# A nanobody interface with an Ammoniphilus phosphatase-domain protein

The starting design is a nanobody modelled against a tyrosine specific protein phosphatases domain-containing protein from Ammoniphilus. All structures are predictions, and every verdict on binding is computed from them rather than measured.

Target sequence: MDRVKYNTLIPARIYIGSENDAQDMVDIAQCDVIIDLREEATRPSFSSENSRWIHIPLKDHITGQEALVREAIRTVTELYHQDKKIGIHCASGVCRTATIAIGVLIELKICKKMKEALEFVEMSRKQTALHPSLKKTLQNLYK

Starting nanobody: EVQLVESGGGVVQPGGSLRLSCVASRITISNSLMAWYRQTPGNQRDWLATIATDGGTAYADSVKGRFTVSRDNAKNTVYLQMNSLRPEDTALYYCRDMLNNYWGQGTLVTVSS

Structure prediction before any mutation:
């Protein structure tokens, strides 16, 4: 059954998608927290009384964002250890979302290195398209 | 009880400046992701500016170049310096601790001639 367009990164725990998937991640995946990586957004892409919007604004296709990328990875990792269900999205879910997903997989020790983590994310969400600028940012964080 | 208290709002002419403060009590915000929002009547709160725990910042397009977020961890305070104020900046301004999901009560800024 192919009704949802978000993908599972970690079953029952972490989901990834586009801004158009945010409501489904709340309603269907039942995420407790939605991590919104869109610097271009000022409001959530979902409506809910029970799900928390955490906005960590990242620019797409830009270098020099190590501080906010680190913050996003740390935030997801901490919420994961608090047993929260987490949805992660940006506009299209292919670059900024993948960037954070890669870092989370490394921090949770599910993957050892960036190449392995990228392949994992690509298996979870085939449209993944990590731009060189955000790849460079990850390389600076995970040398 | 945890409190975030905004202050520094007031009435200012177009082109003027204000500095908002957000003082935290019963919680340390030095390791917190902090953000500023504003709200006009009948609308949702709009994100304006974010400061990460290690000092990285980001701004909504509507305030970029005019507003600056900063923090003073020794005073457990986050600031929003607002320059070149416009009538459309009139709103209730809130600070938020993103991870702990605390909001302040807001401080009113009115920009009018």

Numbering runs sequentially along each chain and follows no antibody scheme. The binder's CDR3 lies along the target's R52–I56 strand, while CDR1 and CDR2 meet the helix bearing target E71. The framework also contributes: binder Y37 rests against target W53, and binder D46, W47 and K64 engage the target loop around T42. Each variant is made from, and compared with, the best design so far, called the incumbent.

## The CDR loops across the strand and helix

Variant 1, L33->F with N101->Y, ranks far lower. Binder F33 adds target I54 to its contacts and Y101 stays against target R52, but binder A52 leaves target E71 and binder R96 loses its hydrogen bond to the target's W53 backbone. The larger rings may displace these neighbors.

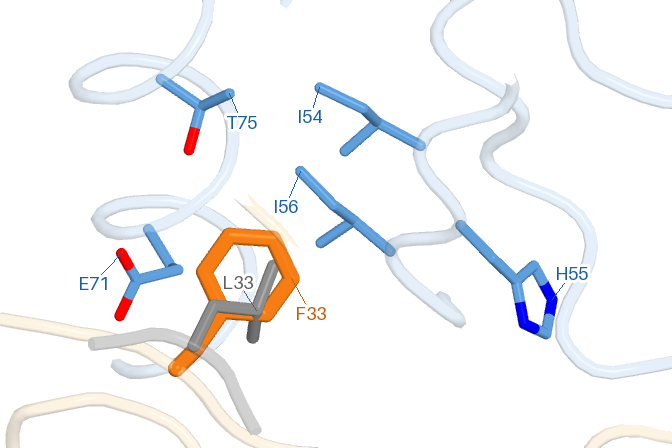
L33->F beside target I54, I56 and E71, with the old side chain gray, the new one orange and target residues blue. Only one of the repeated predictions is pictured each time, with dashes for its possible hydrogen bonds; the description keeps to bonds found in a majority of the models.

Variant 2 combines L33->E and D54->P and is computed to be strongly unfavorable. No reliable binding geometry emerges. Proline cannot form binder D54's salt bridge to target R70, and the new glutamate may be repelled by target E71, which the leucine touches.

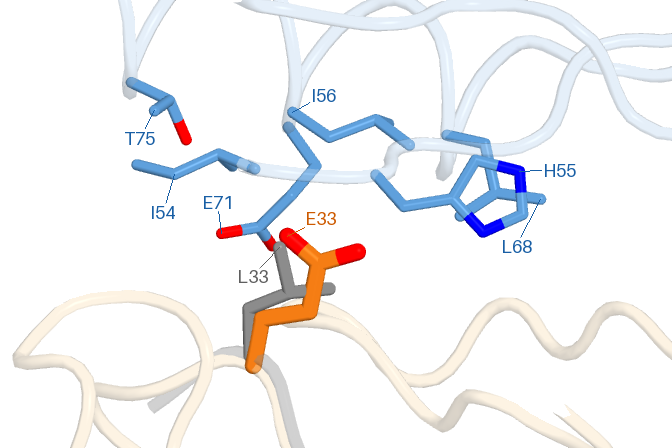
L33->E, overlaid on the earlier pose, near target I56 and E71.

With A52->S and A58->T, variant 3 is expected to reduce affinity sharply. The original alanines sit against target E71 and P57, respectively. The variant's placement is uncertain, but these spots may be too snug for larger, more polar groups.

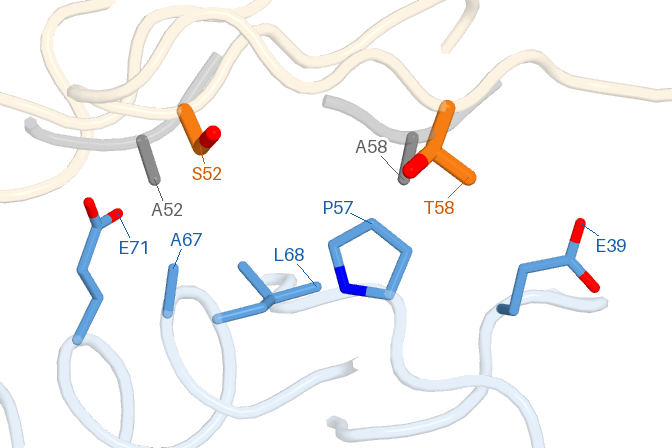
A58->T and A52->S near target P57, L68 and E71.

Variant 4, T57->F plus M98->N, ranks about level and is not retained. Binder position 57 only grazes target L68 either way. Binder N98 trades methionine's packing against target I54 and H55 for a hydrogen bond to the H55 backbone, apparently an even exchange.

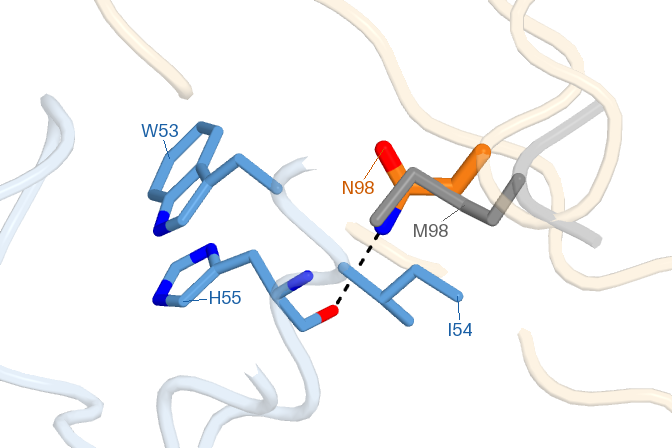
M98->N beside target W53, I54 and H55.

D54->G and L99->T place variant 5 much lower. Binder position 99 keeps its backbone hydrogen bond to target R52. Glycine, however, gives up the contact with target A67 and the salt bridge to target R70, and the binder's T53 backbone releases target E71, suggesting a loosened CDR2.

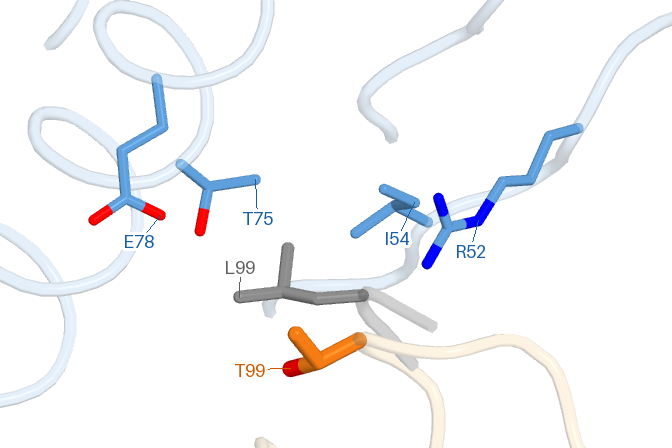
L99->T among target R52, I54, T75 and E78.

Variant 6 pairs A52->Y with Y59->V and is computed to be highly unfavorable. It has no dependable pose. Binder Y59 only brushes target E39 in the incumbent, so crowding where binder A52 meets target E71 is the likelier explanation, although neither replacement is tested alone.

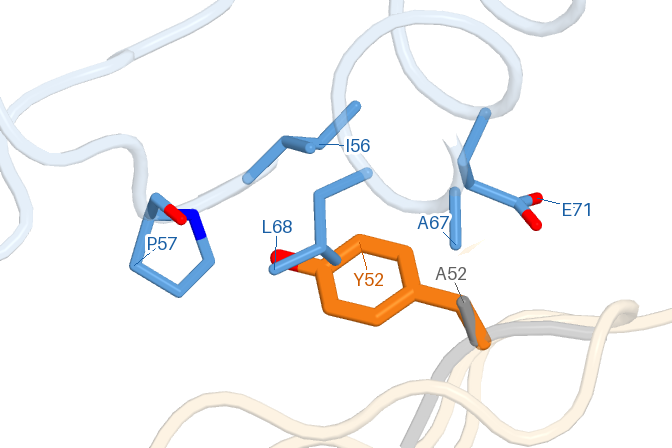
A52->Y, superimposed on the earlier pose, near target A67, L68 and E71.

A large drop in affinity is expected for variant 7, G56->R with M98->L. Binder G56 originally skims target A67, while binder M98 lies against target I54 and H55. The new complex is too uncertain to separate the effects of a bulky cation and a branched leucine.

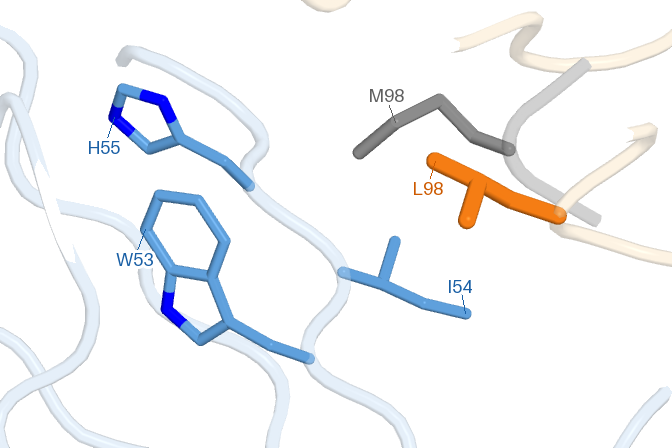
M98->L next to target W53, I54 and H55.

Variant 8, carrying A58->R and L99->Y, ranks far below the incumbent. It cannot be placed reliably. Arginine may not fit where alanine meets target P57, and tyrosine could disturb the binder backbone that bonds to target R52.

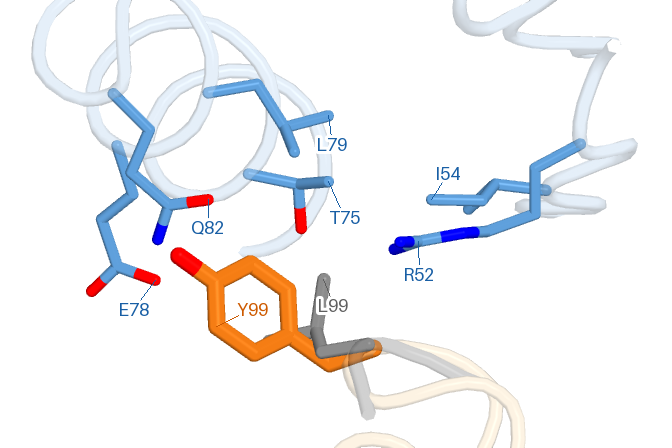
L99->Y, laid over the earlier pose, near target R52, T75 and E78.

T50->A and L99->Q, in variant 9, are expected to reduce affinity greatly. Shortening binder T50 plausibly weakens its packing against target P57, and glutamine makes binder position 99 polar, but no trustworthy pose is available to confirm either explanation.

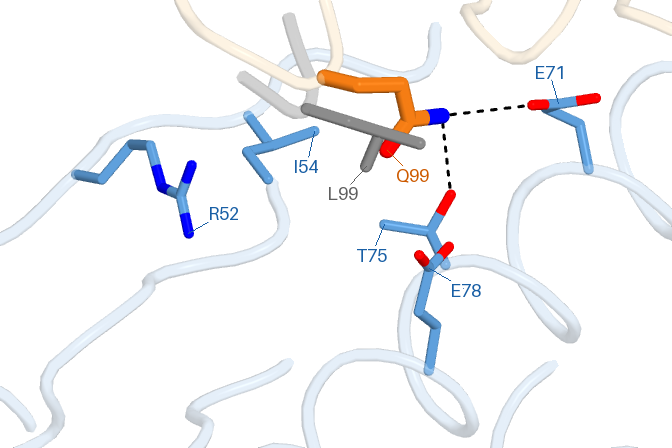
L99->Q near target R52, I54 and T75.

Variant 10 introduces L33->F and L99->F and ranks much lower. The original leucines contact the target at I56 and E71, and at R52, respectively. Rigid rings may fit these sites poorly, though the variant's own contacts remain unresolved.

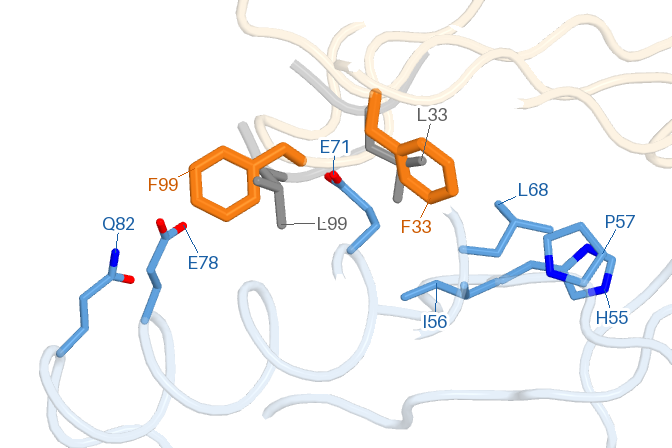
L99->F and L33->F with target I56, E71, E78 and Q82.

For variant 11, A52->Y with L99->S is computed to be very unfavorable. The binding geometry is again undetermined. Both variants containing binder Y52 behave this way, consistent with limited room beside target E71, although the loss of leucine may also matter.

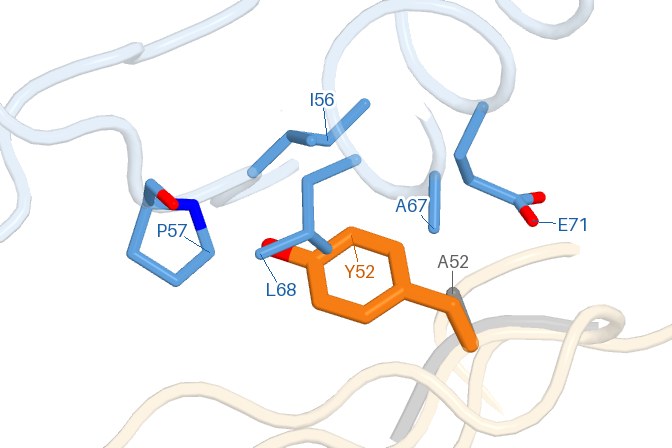
A52->Y, mapped onto the earlier pose, beside target I56, L68 and E71.

## CDR3 and its neighbors along the target strand

Variant 12, G56->V with M98->E, ranks higher and becomes the incumbent. Binder E98 stays against target H55 and hydrogen bonds to its backbone, while binder V56 only skirts target G64. Elsewhere, binder A52 shifts from target E71 to L68, and binder L99 reaches target I56. Binder D46 loses its hydrogen bond to target T42, and binder D54 its salt bridge to target R70. Glutamate may help by combining methionine's reach with a polar tip like asparagine's, but its share of the gain is not isolated.

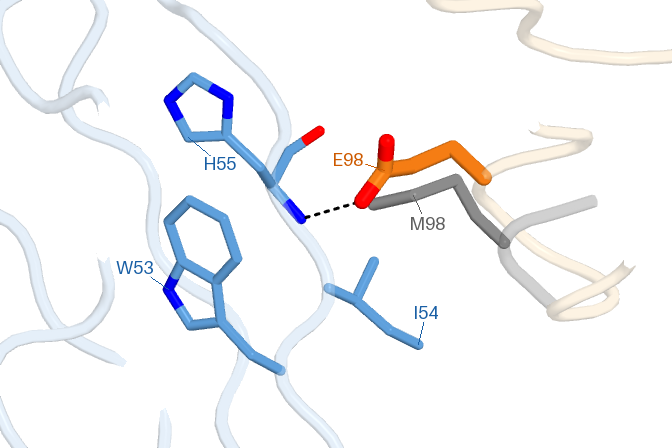
M98->E alongside target W53, I54 and H55.

On this background, T50->A and E98->L send variant 13 far lower. No convincing pose is found. A leucine side chain cannot hydrogen bond to the target's H55 backbone, and alanine offers target P57 less surface, so both may contribute.

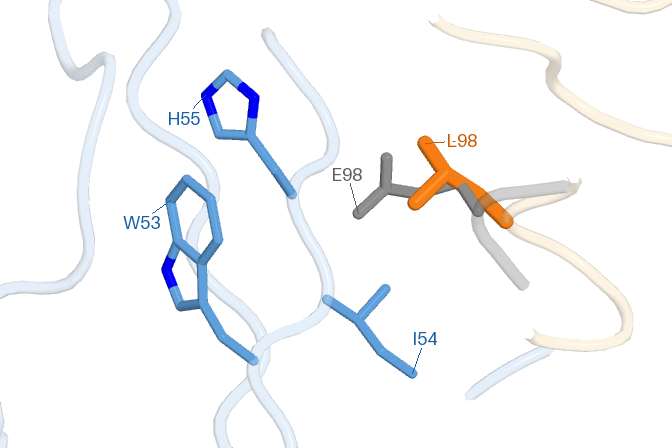
E98->L, overlaid on the earlier pose, beside target W53, I54 and H55.

Variant 14, L33->P with E98->L, is expected to reduce affinity substantially. Binder L98 makes only glancing contact with the target strand, and binder position 33 moves from target L68 to E71. Binder N31 and V56 gain helix contacts, but binder Y37, A52 and D54 lose their packing, and binder D61 approaches the like-charged target E39. The whole nanobody appears to shift.

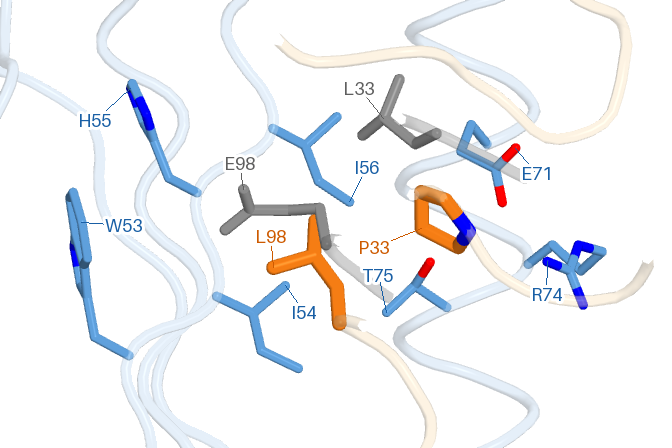
L33->P and E98->L with target I54, H55, I56 and E71.

R96->K and N101->W, in variant 15, are computed to be favorable, and both are carried forward. Binder K96 preserves the hydrogen bond to the target's W53 backbone without arginine's close approach to the positive target R52. Binder W101 spreads across target R52, W53 and I54, where asparagine meets only R52, and binder E98 gains contact with target I54. Less repulsion and broader packing are both plausible causes.

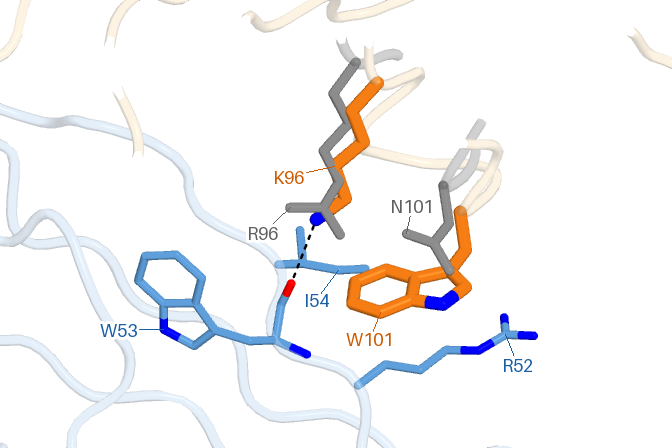
N101->W and R96->K beside target R52, W53 and I54.

Variant 16 adds T53->N and L99->Y and ranks far below this incumbent. Binder N53 loses threonine's hydrogen bond and packing with target E71, while binder position 99 moves from target T75 to H131. Binder D54 and E98 also part from target A67 and I54, respectively, suggesting disruption at both helix and strand.

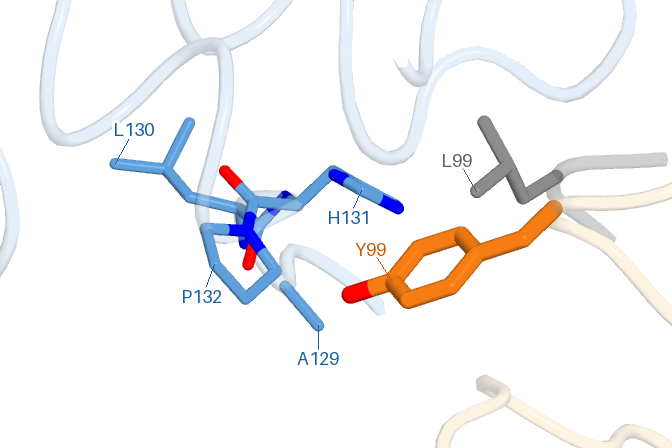
L99->Y near target L130, H131 and P132, with the old binder laid onto the new pose.

In variant 17, E98->L with W101->T is computed to be strongly unfavorable. Binder L98 touches target I54, I56 and E71 but lacks the bond to H55, and binder T101 retains only target R52. Although binder L33 and W47 gain packing, binder T53 and K96 lose their hydrogen bonds. The new packing seemingly cannot offset the lost polar anchors and aromatic surface.

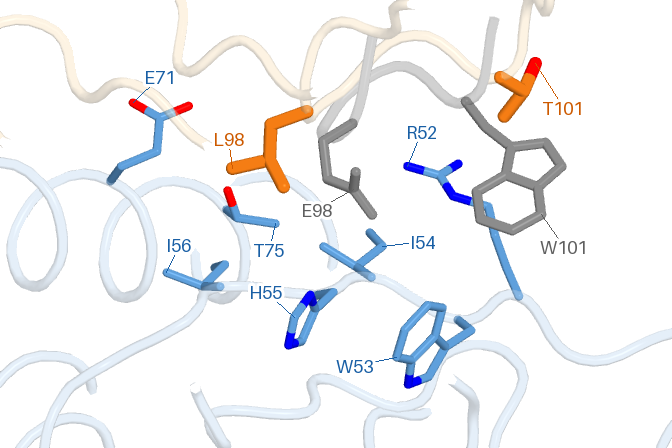
E98->L and W101->T with target R52, I54, H55 and I56.

## The assembled interface

The highest-ranked design is variant 15, which carries G56->V, R96->K, M98->E and N101->W. Its interface is confidently predicted, and it is expected to bind more tightly than the starting design.

Final nanobody: EVQLVESGGGVVQPGGSLRLSCVASRITISNSLMAWYRQTPGNQRDWLATIATDGVTAYADSVKGRFTVSRDNAKNTVYLQMNSLRPEDTALYYCKDELNWYWGQGTLVTVSS

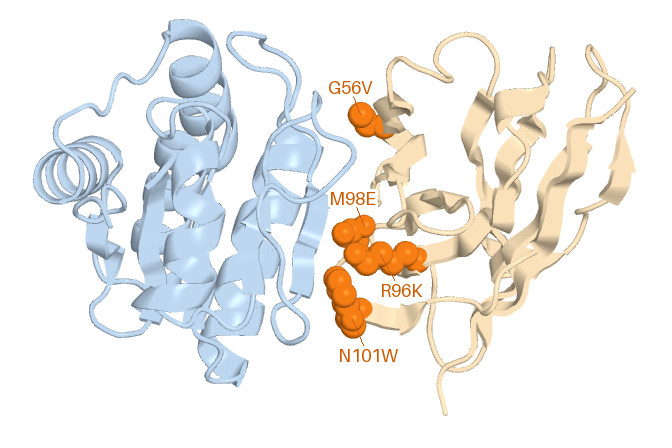
The final complex, with the target pale blue, the binder pale orange and side chains that differ from the start as orange spheres.

Along the target's R52–H55 stretch, the predictions favor backbone hydrogen bonding combined with packing: lysine at binder position 96, a long polar side chain such as glutamate at 98, and a broad aromatic at 101. Toward the helix and target P57, they favor keeping the binder's compact T50, A52 and A58, with binder T53 bonding to target E71, binder D54 against target A67 and binder L99 against target T75. The binder's framework supplies aromatic packing through Y37 and W47 and salt bridges through D46 and K64, none of which is varied here.

The predictions argue against enlarging binder positions 52 or 58, placing leucine at 98, or replacing L33, T50, T53, D54 or L99 with the residues tried. Because every variant changes a pair of residues, these single-position preferences remain inferences.